The target is a Nif11 domain-containing protein from Bacteria.

Target sequence: MSTVQPKSEQLKKAVKWISEKRKENPDINLTKLVDQAGFQFDLSPKDSQFLLRLVRDDDSQNSA

Starting antibody Fv, our first template, with heavy chain (HC) and light chain (LC) each numbered sequentially: VH: EVQLQQSGAEVVRSGASVKLSCTASGFTLIGRFIHWVKQRPEKGLEWIGWIDSDGEAIYVPKFQGKATMTADTSSNTAYLQLSSLTSEDTAVYYCNAYLSIDGTKGSYWGQGTLVTVSA VL: DIVMTQSQKFMSTSVGDRVSITCKASQNVSNLLAWYQQKPGQSPKLMIYSATSRLTGVPDRFTGSGSGTDFTLTISNMQSEDLADYFCQQQHSNPDTFGAGTKLELK

The predicted pose of the binder on its target:
């Protein structure tokens, strides 16, 4: 088994982690969590941007 | 080699504006967040905010209206503009990024830019 | 704003000592706490992230501990190059806030 986690697994961990932090503090800034997740879970620039857009789309739907 | 190179020291008059730069080498601003931090000897470190990979900036409330952050991905440079300068703005200003490159985490700070506000 | 308190502004120490620097948060910050080292004329250097995780290249003698509101940076077998200012930073809630710092000095 590779010691490097698959890209989709790192992204899944990041999404799960953001969800957990959002439940702990519902008022937390989601882009702050994206920055932290990119660092903590070793996300690529592409995956970080995907995550940023994902949280912004979710935030926009909740606002509507 | 990952580096954040900041513009040189500034002496500016009270009431004026100044624009500081932070140029990245060894990584692209795309997909990254640039943080700006103010440091005064007796006041310690104060986080100003960050600019994200889409060019959207988030400011601490006390710096809204004072600070304007922008980024130019084509020149790989982030900017901090400070307006309506007073003696309270005299400080060293740092840019900073937290990066993971090939699984290796790092924190990279620019060398700091001293802004001195004169009367 | 979450206030980060480092009760000791200065600590006198000797090479070889075990040094513990404390940081208290006014509210629960989970494990979203970083420690920085800053030497005169230099920019801050990240040492510890997520309260306990040492950045690559940081010597093993640096240990971060704690969660919630009480955090400690411990330097075992202190070296002369460890003389610096040490700041904590919470990254839990906007605005990010820093402790006022603890400066290590030789006895």
């Amino acid at each position: 088994m590779s010691t490097v986690q698959p890209k989709s697994e790192q992204l899944k961990k990041a999404v799960k982690w953001i969800s957990e932090k959002r439940k702990e503090n519902p008022d937390i800034n989601l882009t702050k969590l994206v920055d932290q997740a990119g660092f903590q879970f070793d996300l690529s620039p592409k995956d970080s941007q995907f995550l940023l857009r994902l949280v912004r789309d979710d935030d926009s739907q909740n606002s509507a | 080699e990952v580096q954040l190179q900041q513009s040189g020291a500034e002496v500016v008059r009270s009431g004026a504006s100044v624009k500081l730069s932070c140029t990245a080498s060894g990584f692209t601003l795309i997909g990254r967040f640039i943080h700006w931090v103010k440091q005064r000897p007796e006041k310690g470190l104060e986080w100003i905010g960050w600019i994200d990979s889409d060019g959207e900036a988030i400011y601490v409330p006390k710096f809204q209206g004072k600070a304007t952050m922008t980024a130019d991905t084509s020149s790989n440079t982030a900017y901090l503009q400070l307006s309506s300068l007073t003696s309270e703005d005299t400080a060293v200003y740092y840019c900073n990024a937290y990066l993971s490159i090939d699984g290796t985490k790092g924190s990279y700070w620019g060398q700091g830019t001293l802004v001195t506000v004169s009367a | 704003d979450i206030v980060m308190t480092q009760s000791q502004k200065f600590m006198s120490t000797s090479v070889g000592d075990r040094v513990s620097i404390t940081c208290k948060a006014s509210q629960n910050v989970s494990n979203l706490l970083a420690w920085y080292q800053q030497k005169p004329g230099q920019s801050p250097k990240l040492m510890i992230y997520s309260a306990t995780s040492r950045l690559t290249g940081v010597p093993d003698r640096f240990t971060g501990s704690g969660s919630g509101t009480d955090f400690t940076l411990t330097i075992s077998n202190m070296q002369s190059e460890d003389l610096a200012d040490y700041f904590c930073q919470q990254q839990h809630s906007n605005p990010d806030t820093f402790g006022a710092g603890t400066k290590l000095e030789l006895k």

Every interface here is a computed structure, and every change in binding is a computational model's score of it, not a measurement.

## Candidate 1: HC Leu99His

Q: In the heavy chain's third loop, HC Leu99 only grazes the target's Phe39. The edit is HC Leu99His, a greasy side chain exchanged for a polar ring. How would you characterise its predicted effect on binding?

A: Predicted binding is about unchanged, so the template stays. HC His99 grazes Phe39 just as lightly. A side chain that contributes so little probably has little to lose.

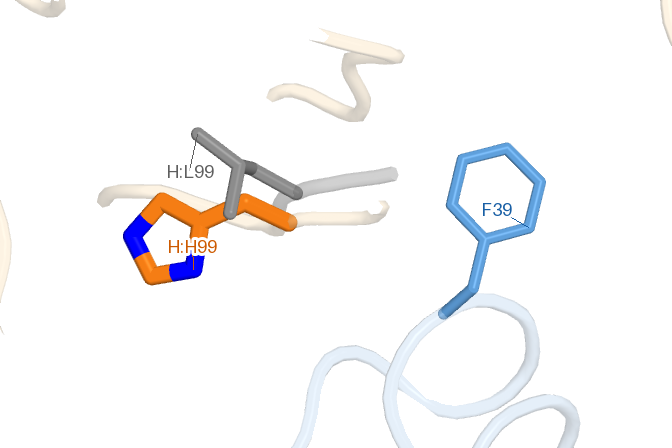
Close-up of HC Leu99His beside target Phe39, with the old side chain in gray, the new one in orange and the target in blue. Dashes in these pictures mark polar contacts in a single prediction; the text goes by what most predictions agree on, which may be fewer bonds.

## Candidate 2: LC Tyr49Leu

Q: LC Tyr49 is a framework residue whose ring packs against target Phe39. The edit is LC Tyr49Leu. Is that bad news for the binder's predicted binding?

A: Yes, very bad news by the model's reckoning, and the template stands. The model no longer settles on a reliable arrangement for the complex, so there are no new contacts to read. Leucine is still greasy but smaller and without a ring, which probably leaves Phe39 poorly covered.

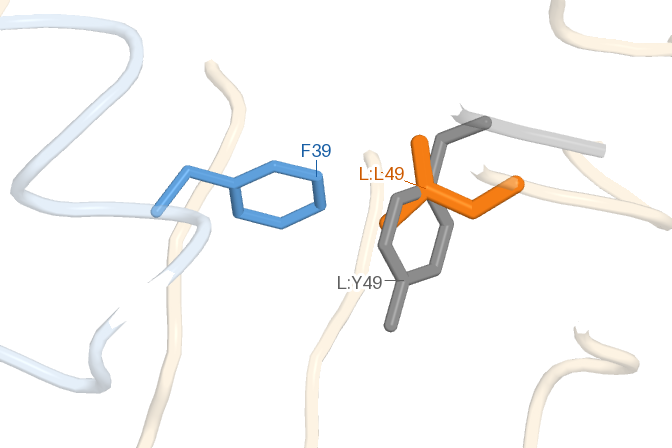
Close-up of LC Tyr49Leu beside target Phe39.

## Candidate 3: HC Gly31Ser and HC Lys105Met

Q: Two edits now. HC Gly31, in the first heavy loop, lightly touches target Pro45, Ser48 and Gln49; it becomes serine. HC Lys105, in the third, packs on Phe39 and Gln40, hydrogen-bonds to the backbone of Gln40 and forms a salt bridge with Asp42; it becomes methionine. Is this a better binder than the template?

A: No, it is predicted to be a poorer one, and the template is kept. HC Ser31 packs on Pro45, and LC Ser50 gains a hydrogen bond to Gln40. HC Met105 still packs on Phe39 and Gln40, but its uncharged chain cannot keep the salt bridge or the hydrogen bond. That loss is a plausible cause, though the two edits are not separated.

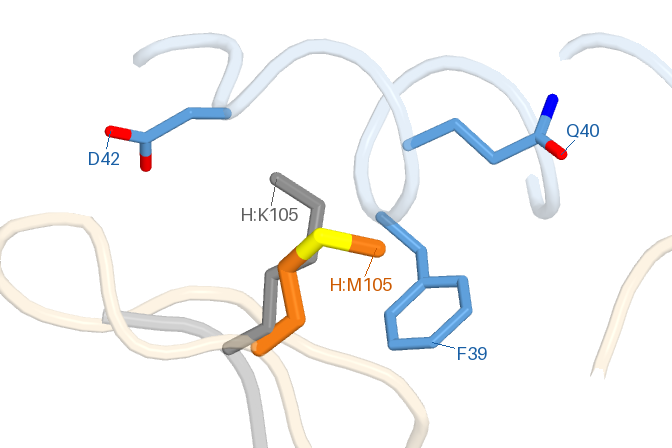
Close-up of HC Lys105Met with target Phe39, Gln40 and Asp42.

## Candidate 4: HC Phe33Lys

Q: HC Phe33, in the first heavy loop, packs against target Val34 and Asp35. The edit is HC Phe33Lys. Does it hurt or help predicted binding?

A: It hurts, and by a large margin in the model; the template does not move. No dependable pose comes back. You might hope for lysine to pair with Asp35, but a charged, flexible chain is probably a poor stand-in for a ring resting on Val34.

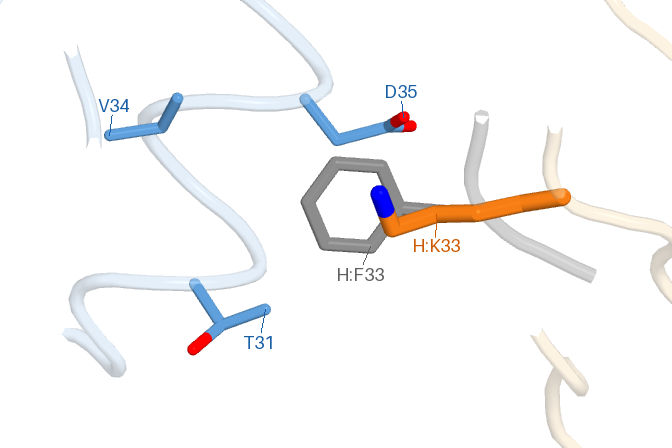
Close-up of HC Phe33Lys with target Thr31, Val34 and Asp35.

## Candidate 5: HC Lys105Arg

Q: Back to HC Lys105, with its packing on target Phe39 and Gln40, its hydrogen bond to the Gln40 backbone and its salt bridge to Asp42. The edit is HC Lys105Arg, which keeps the positive charge. Characterise the predicted outcome.

A: Predicted binding improves, and this candidate becomes the template. HC Arg105 keeps the packing and hydrogen-bonds to the backbone of both Phe39 and Gln40. The salt bridge to Asp42 goes, while the backbone of HC Asp102 gains a hydrogen bond there. LC His92 no longer packs on Asn25. Arginine's broader hydrogen-bonding group likely accounts for the gain.

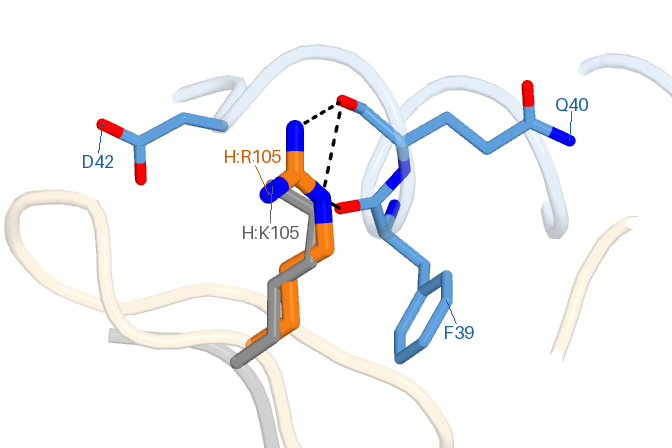
Close-up of HC Lys105Arg with target Phe39, Gln40 and Asp42.

## Candidate 6: HC Phe33Gln, HC Ile58Gly and HC Ile101Leu

Q: In the current template, HC Phe33 packs on target Thr31, Val34, Asp35 and Leu52. HC Ile58 has no steady contact, and HC Ile101 only brushes Asp42. They become glutamine, glycine and leucine. Is the trio bad news for predicted binding?

A: Yes, the model ranks it far below the template, which remains. The modelled complex is too uncertain to yield contacts. Swapping a greasy ring for a polar amide at HC 33 is the likeliest problem, given what that ring touches, but nothing here isolates it.

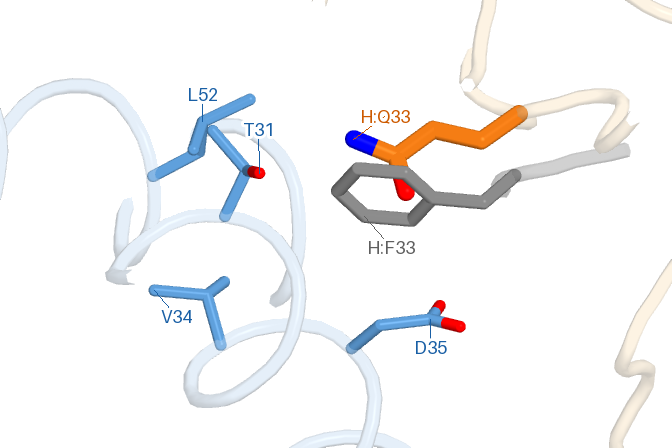
Close-up of HC Phe33Gln with target Thr31, Val34, Asp35 and Leu52.

## Candidate 7: HC Ile101Met, LC Ser93Gln and LC Asn94Trp

Q: HC Ile101 brushes target Asp42, and LC Ser93 brushes Lys32. LC Asn94, in the third light loop, packs on Lys32 and hydrogen-bonds to it. They become methionine, glutamine and tryptophan. Is this a better binder than the template?

A: No, it is predicted to be far poorer, and the template holds. LC Trp94 finds no steady partner, LC Gln93 grazes Asn25, and HC Met101 still only brushes Asp42. HC Trp50 gains packing on Asn29 and the LC Gln91 backbone a hydrogen bond to Lys32, but HC Thr28 leaves Pro45, HC Ser100 leaves Phe39 and HC Asp102 loses its bond to Asp42. The bulk of tryptophan may be too much for asparagine's place, though three edits share the result.

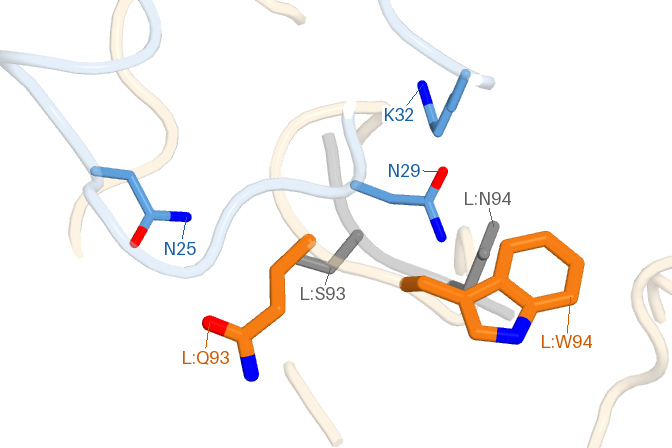
Close-up of LC Asn94Trp and LC Ser93Gln with target Asn25, Asn29 and Lys32.

## Candidate 8: HC Glu56Asp, HC Arg105Lys and LC Asn94Asp

Q: HC Glu56, in the second heavy loop, packs on target Arg56 and forms a salt bridge with it. HC Arg105 holds the backbone of Phe39 and Gln40, and LC Asn94 holds Lys32. They become aspartate, lysine and aspartate. Does this hurt or help predicted binding?

A: It hurts, according to the model, so the template stays. On paper the charges look good: HC Asp56 keeps its salt bridge, LC Asp94 gains one with Lys32, and HC Lys105 regains one with Asp42. Yet HC Asp102 and HC Gly103 lose backbone hydrogen bonds to Asp42, and HC Ser100 leaves Phe39. Extra salt bridges apparently do not repay those losses; which edit is to blame is unclear.

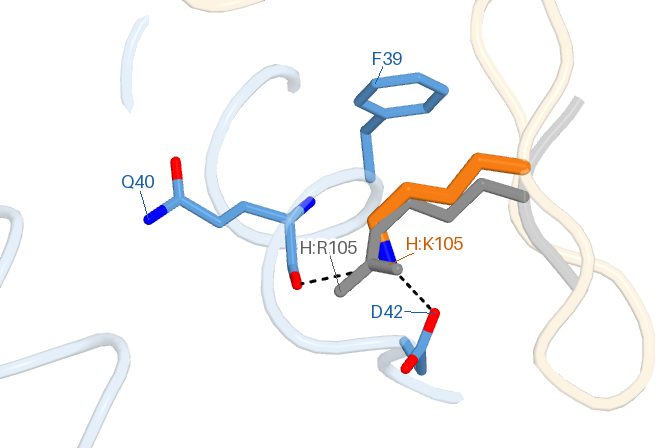
Close-up of HC Arg105Lys with target Phe39, Gln40 and Asp42.

## Candidate 9: HC Arg32Pro, HC Tyr98Glu and HC Gly103Ser

Q: HC Arg32 lightly touches target Leu43, Ser44, Pro45 and Ser48. HC Tyr98 packs on Phe39, and the backbone of HC Gly103 hydrogen-bonds to Asp42. They become proline, glutamate and serine. Characterise the predicted outcome.

A: Predicted binding is severely impaired, and the template is unchanged. The model offers no trustworthy placement. Glutamate puts a negative charge where an aromatic ring met Phe39, a likely contributor, but the edits cannot be told apart.

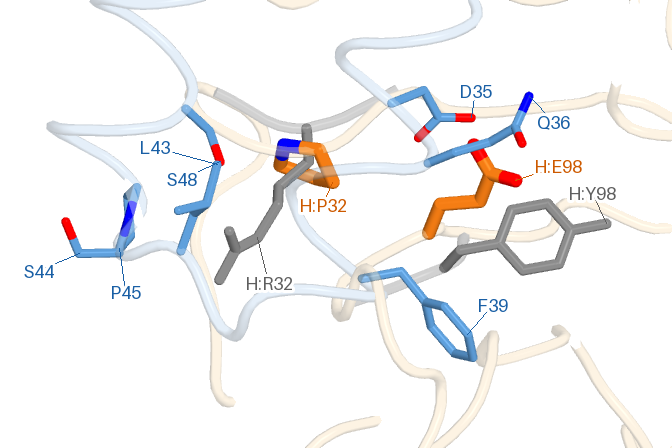
Close-up of HC Arg32Pro and HC Tyr98Glu, laid onto the earlier design's pose, with target Asp35, Gln36, Phe39, Leu43, Ser44, Pro45 and Ser48.

## Candidate 10: HC Ile30Gln and HC Arg105Trp

Q: HC Ile30 lightly touches target Pro45 and Gln49. HC Arg105 packs on Phe39 and Gln40 and hydrogen-bonds to the backbone of both. They become glutamine and tryptophan. Is this bad news for predicted binding?

A: Yes, the model predicts a large loss, and the template survives. The pose cannot be relied on. Tryptophan is aromatic but has neither arginine's charge nor its capacity for several hydrogen bonds, which may matter here; HC Ile30Gln could also contribute.

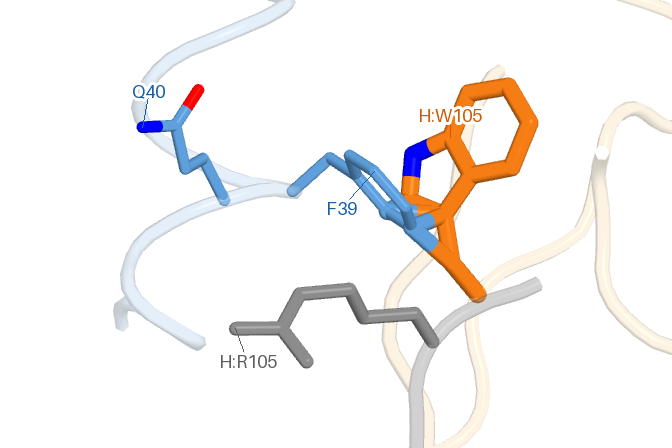
Close-up of HC Arg105Trp with target Phe39 and Gln40.

## Candidate 11: HC Gly31Ala and HC Arg105Gly

Q: HC Gly31 skims target Pro45, Ser48 and Gln49, while HC Arg105 makes the same contacts with Phe39 and Gln40 as before. They become alanine and glycine. Is this a better binder than the template?

A: No, it is predicted to be a much poorer one, and the template carries on. Again the modelled interface is not dependable. Glycine removes the whole arginine side chain, hydrogen bonds and packing included, so that is the natural suspect, not a proven one.

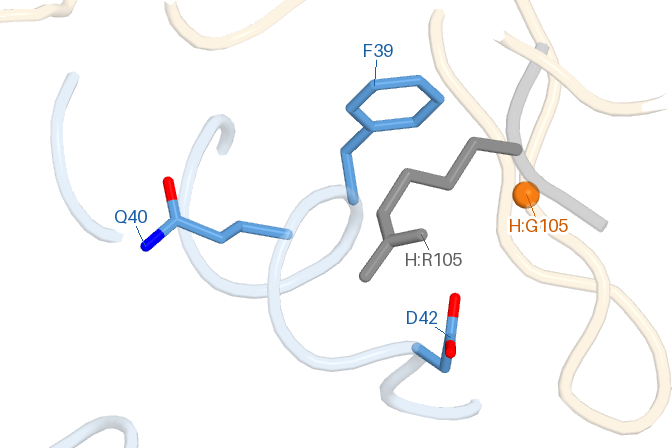
Close-up of HC Arg105Gly with target Phe39, Gln40 and Asp42.

## Candidate 12: HC Tyr98Trp and LC His92Tyr

Q: HC Tyr98 packs on target Phe39. LC His92, in the third light loop, lightly touches Asn25, Ile28 and Lys32. They become tryptophan and tyrosine. Does the pair hurt or help predicted binding?

A: It helps, the model says, and the pair enters the template. HC Trp98 still packs on Phe39. LC Tyr92 packs on Asn25 and Ile28 and hydrogen-bonds to Asn25. HC Ser53 and HC Asp54 gain hydrogen bonds to Gln49, and LC Leu32 shifts from Trp17 to Gln36. Larger aromatic surfaces plausibly help at both sites, but their shares are unknown.

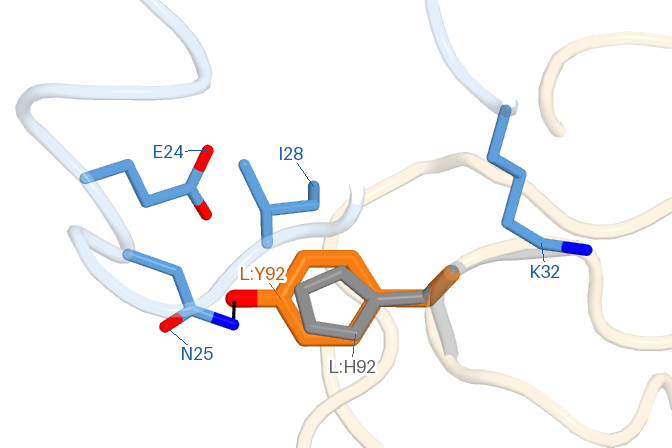
Close-up of LC His92Tyr with target Glu24, Asn25, Ile28 and Lys32.

## Candidate 13: HC Phe33Leu

Q: HC Phe33 packs on target Thr31, Val34 and Asp35. This time it becomes leucine, with nothing else altered. Characterise the predicted outcome.

A: Predicted binding is impaired, and the template stays. HC Leu33 packs on Asp35 alone. LC Leu32 returns to Trp17 and the LC Gln91 backbone gains a hydrogen bond to Lys32, but HC Thr28 leaves Pro45, HC His35 loses its hydrogen bond to Asp35 and HC Asp52 leaves Leu52. Leucine's smaller size probably explains the thinner contact.

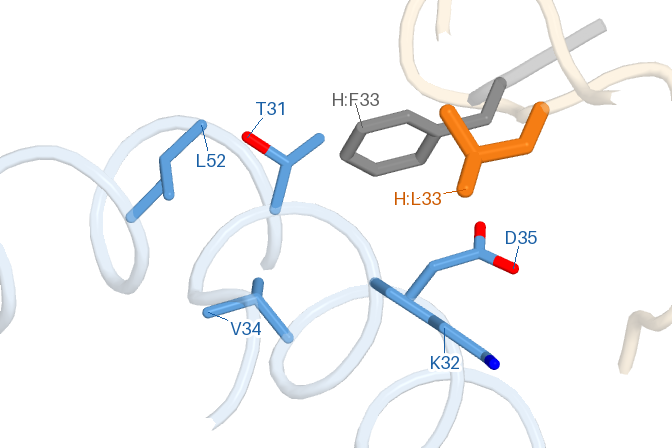
Close-up of HC Phe33Leu with target Thr31, Lys32, Val34, Asp35 and Leu52.

## Candidate 14: HC Phe33Tyr, HC Trp98Tyr and HC Arg105Lys

Q: HC Phe33 packs as before, HC Trp98 packs on target Phe39, and HC Arg105 packs on Phe39 and bonds to the backbone of Phe39 and Gln40. They become tyrosine, tyrosine and lysine, the last two being the starting residues. Is this bad news for predicted binding?

A: Yes, the predicted loss is large, and the template is retained. HC Tyr33 packs on Thr31 and Asp35 and hydrogen-bonds to the Thr31 backbone; HC Tyr98 still packs on Phe39; HC Lys105 recovers its salt bridge to Asp42. HC Thr28 leaves Pro45, and HC Ser53 and HC Asp54 lose Gln49. These contacts do not fully explain so steep a fall.

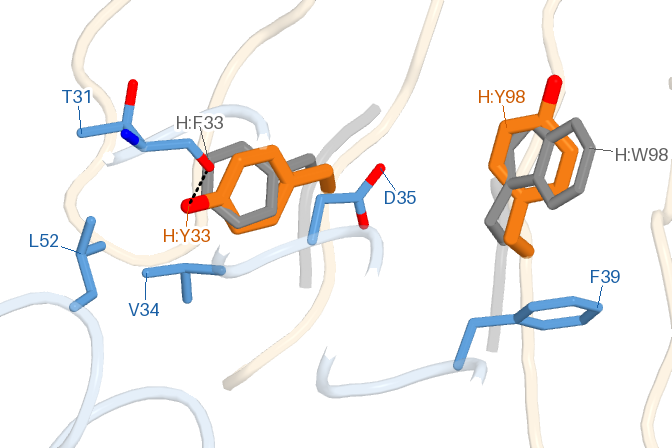
Close-up of HC Phe33Tyr and HC Trp98Tyr with target Thr31, Val34, Asp35, Phe39 and Leu52.

## Candidate 15: HC Glu56Ser, HC Ser100Leu and HC Ile101Pro

Q: HC Glu56 packs on target Arg56. HC Ser100 packs on Phe39 and Asp42 and hydrogen-bonds to Asp42, while HC Ile101 brushes Asp42. They become serine, leucine and proline. Is this a better binder than the template?

A: No, the model puts it far behind, and the template persists. It gives no firm pose. Leucine's side chain cannot hydrogen-bond to Asp42 as serine's can, one likely cost among three untested separately.

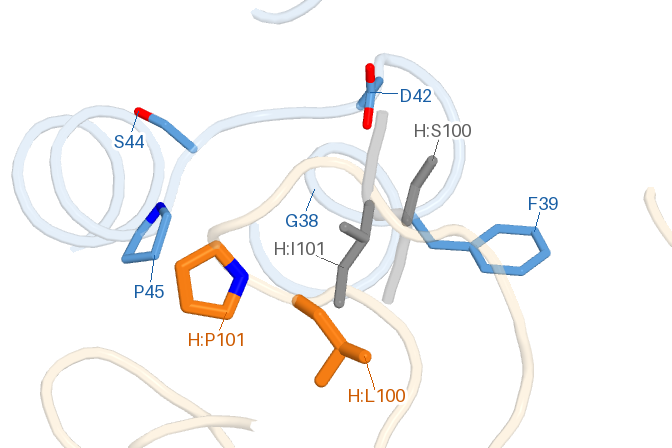
Close-up of HC Ser100Leu and HC Ile101Pro, laid onto the earlier design's pose, with target Gly38, Phe39, Asp42, Ser44 and Pro45.

## Candidate 16: HC Gly106Tyr, LC Gln91Ser and LC Ser93Gln

Q: HC Gly106 grazes target Phe39. The backbone of LC Gln91 hydrogen-bonds to Gln36, and LC Ser93 brushes Lys32. They become tyrosine, serine and glutamine. Does this hurt or help predicted binding?

A: It hurts in the model's estimate, and the template remains. HC Tyr106 only grazes Phe39, LC Ser91 bonds to Gln36 through its side chain, and LC Gln93 brushes Asn25 and Lys32. LC Leu46 stops packing on Phe39. The added bulk earns little new contact, but the listed changes hardly explain the drop.

## Candidate 17: HC Asp54Ser, HC Leu99Gly and HC Arg105Lys

Q: HC Asp54 hydrogen-bonds to target Gln49 and forms a salt bridge with Arg53. HC Leu99 grazes Phe39, and HC Arg105 bonds to the backbone of Phe39 and Gln40. They become serine, glycine and lysine. Characterise the predicted outcome.

A: Predicted binding is about the same, so the template is not replaced. HC Ser54 merely brushes Arg56, and HC Gly99 still grazes Phe39. HC Lys105 packs on Phe39, Gln40 and Asp42, bonds to the Gln40 backbone and forms the salt bridge to Asp42. HC Phe33, HC Asp52 and HC Ser53 lose contacts with Val34, Leu52 and Gln49. Lysine's salt bridge may offset some losses.

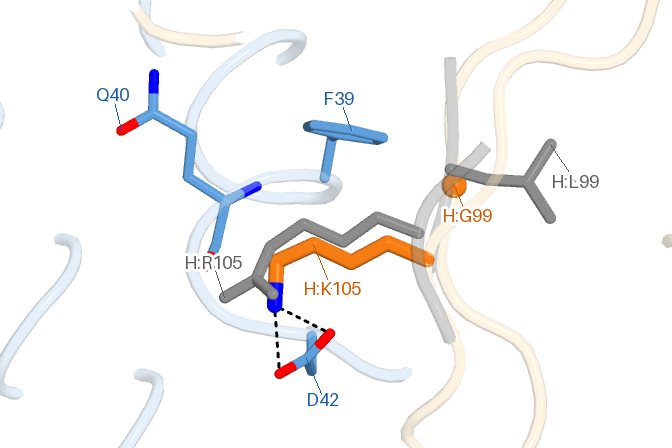
Close-up of HC Arg105Lys and HC Leu99Gly with target Phe39, Gln40 and Asp42.

## Candidate 18: HC Phe33Leu, LC Leu32Thr and LC Pro95Val

Q: HC Phe33Leu returns, now with two light-chain edits. HC Phe33 packs on target Thr31, Val34 and Asp35; LC Leu32 packs on Gln36; LC Pro95 has no steady contact. The light-chain residues become threonine and valine. Is this bad news for predicted binding?

A: No, it is predicted good news, and the trio joins the template. HC Leu33 packs on Asp35 and its backbone hydrogen-bonds there. LC Thr32 brushes Lys21 and Gln36, and LC Val95 brushes Lys32. HC Trp50 gains packing on Asn29, and HC Glu56 hydrogen bonds to Asn29 and Thr31; HC His35 loses Asp35, and HC Asp52 loses Leu52 and Arg56. The leucine may let the neighbouring loop settle closer, but only in this company: alone, it is predicted to weaken binding.

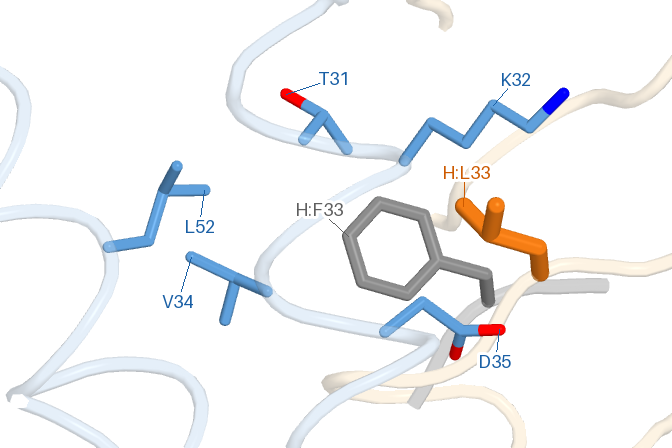
Close-up of HC Phe33Leu with target Thr31, Lys32, Val34, Asp35 and Leu52.

## What this target wants

Candidate 18 is the overall best, predicted to bind far better than the starting design.

Final sequence: VH: EVQLQQSGAEVVRSGASVKLSCTASGFTLIGRLIHWVKQRPEKGLEWIGWIDSDGEAIYVPKFQGKATMTADTSSNTAYLQLSSLTSEDTAVYYCNAWLSIDGTRGSYWGQGTLVTVSA VL: DIVMTQSQKFMSTSVGDRVSITCKASQNVSNTLAWYQQKPGQSPKLMIYSATSRLTGVPDRFTGSGSGTDFTLTISNMQSEDLADYFCQQQYSNVDTFGAGTKLELK

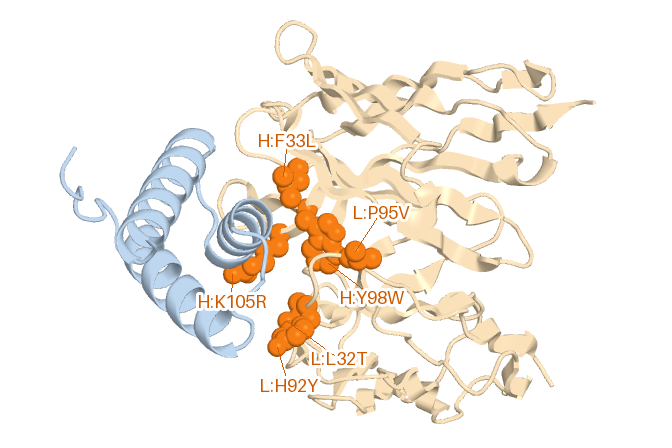
The whole final complex, target pale blue and binder pale orange, with the side chains that differ from the start as orange spheres.

The predictions favor aromatic cover over target Phe39. LC Tyr49 is the clearest case, since leucine alone there costs a great deal. HC 98 appears to want an aromatic too: tryptophan arrives in an improving pair, glutamate in a failing trio.

HC 105 favors a long, positively charged side chain that can reach the backbone of Phe39 and Gln40. Arginine beats lysine in the one direct comparison, though lysine also appears in a candidate that holds level. Methionine, tryptophan and glycine all appear in losing combinations.

HC 33 favors a greasy side chain. Lysine alone fails badly, glutamine and tyrosine fail in company, and leucine seems to depend on its partners.

Around Asp42, keep HC Ser100 and the backbone hydrogen bonds of HC 101 to 103; groups of edits that disturb this stretch tend to do badly. On the light chain, a tyrosine at 92 suits Asn25, and LC Asn94 looks better left alone, since neither tryptophan nor aspartate appears in a winning group. LC Asp96 pairs with Lys32 but is never tested. HC Glu56 reaches Asn29, Thr31 and Arg56 in the final model, and its replacements appear only in losing groups.

HC 99, by contrast, tolerates change. Avoid, above all, trading rings for charge or small side chains at the Phe39 contact, and do not count on an added salt bridge to make up for lost contacts elsewhere.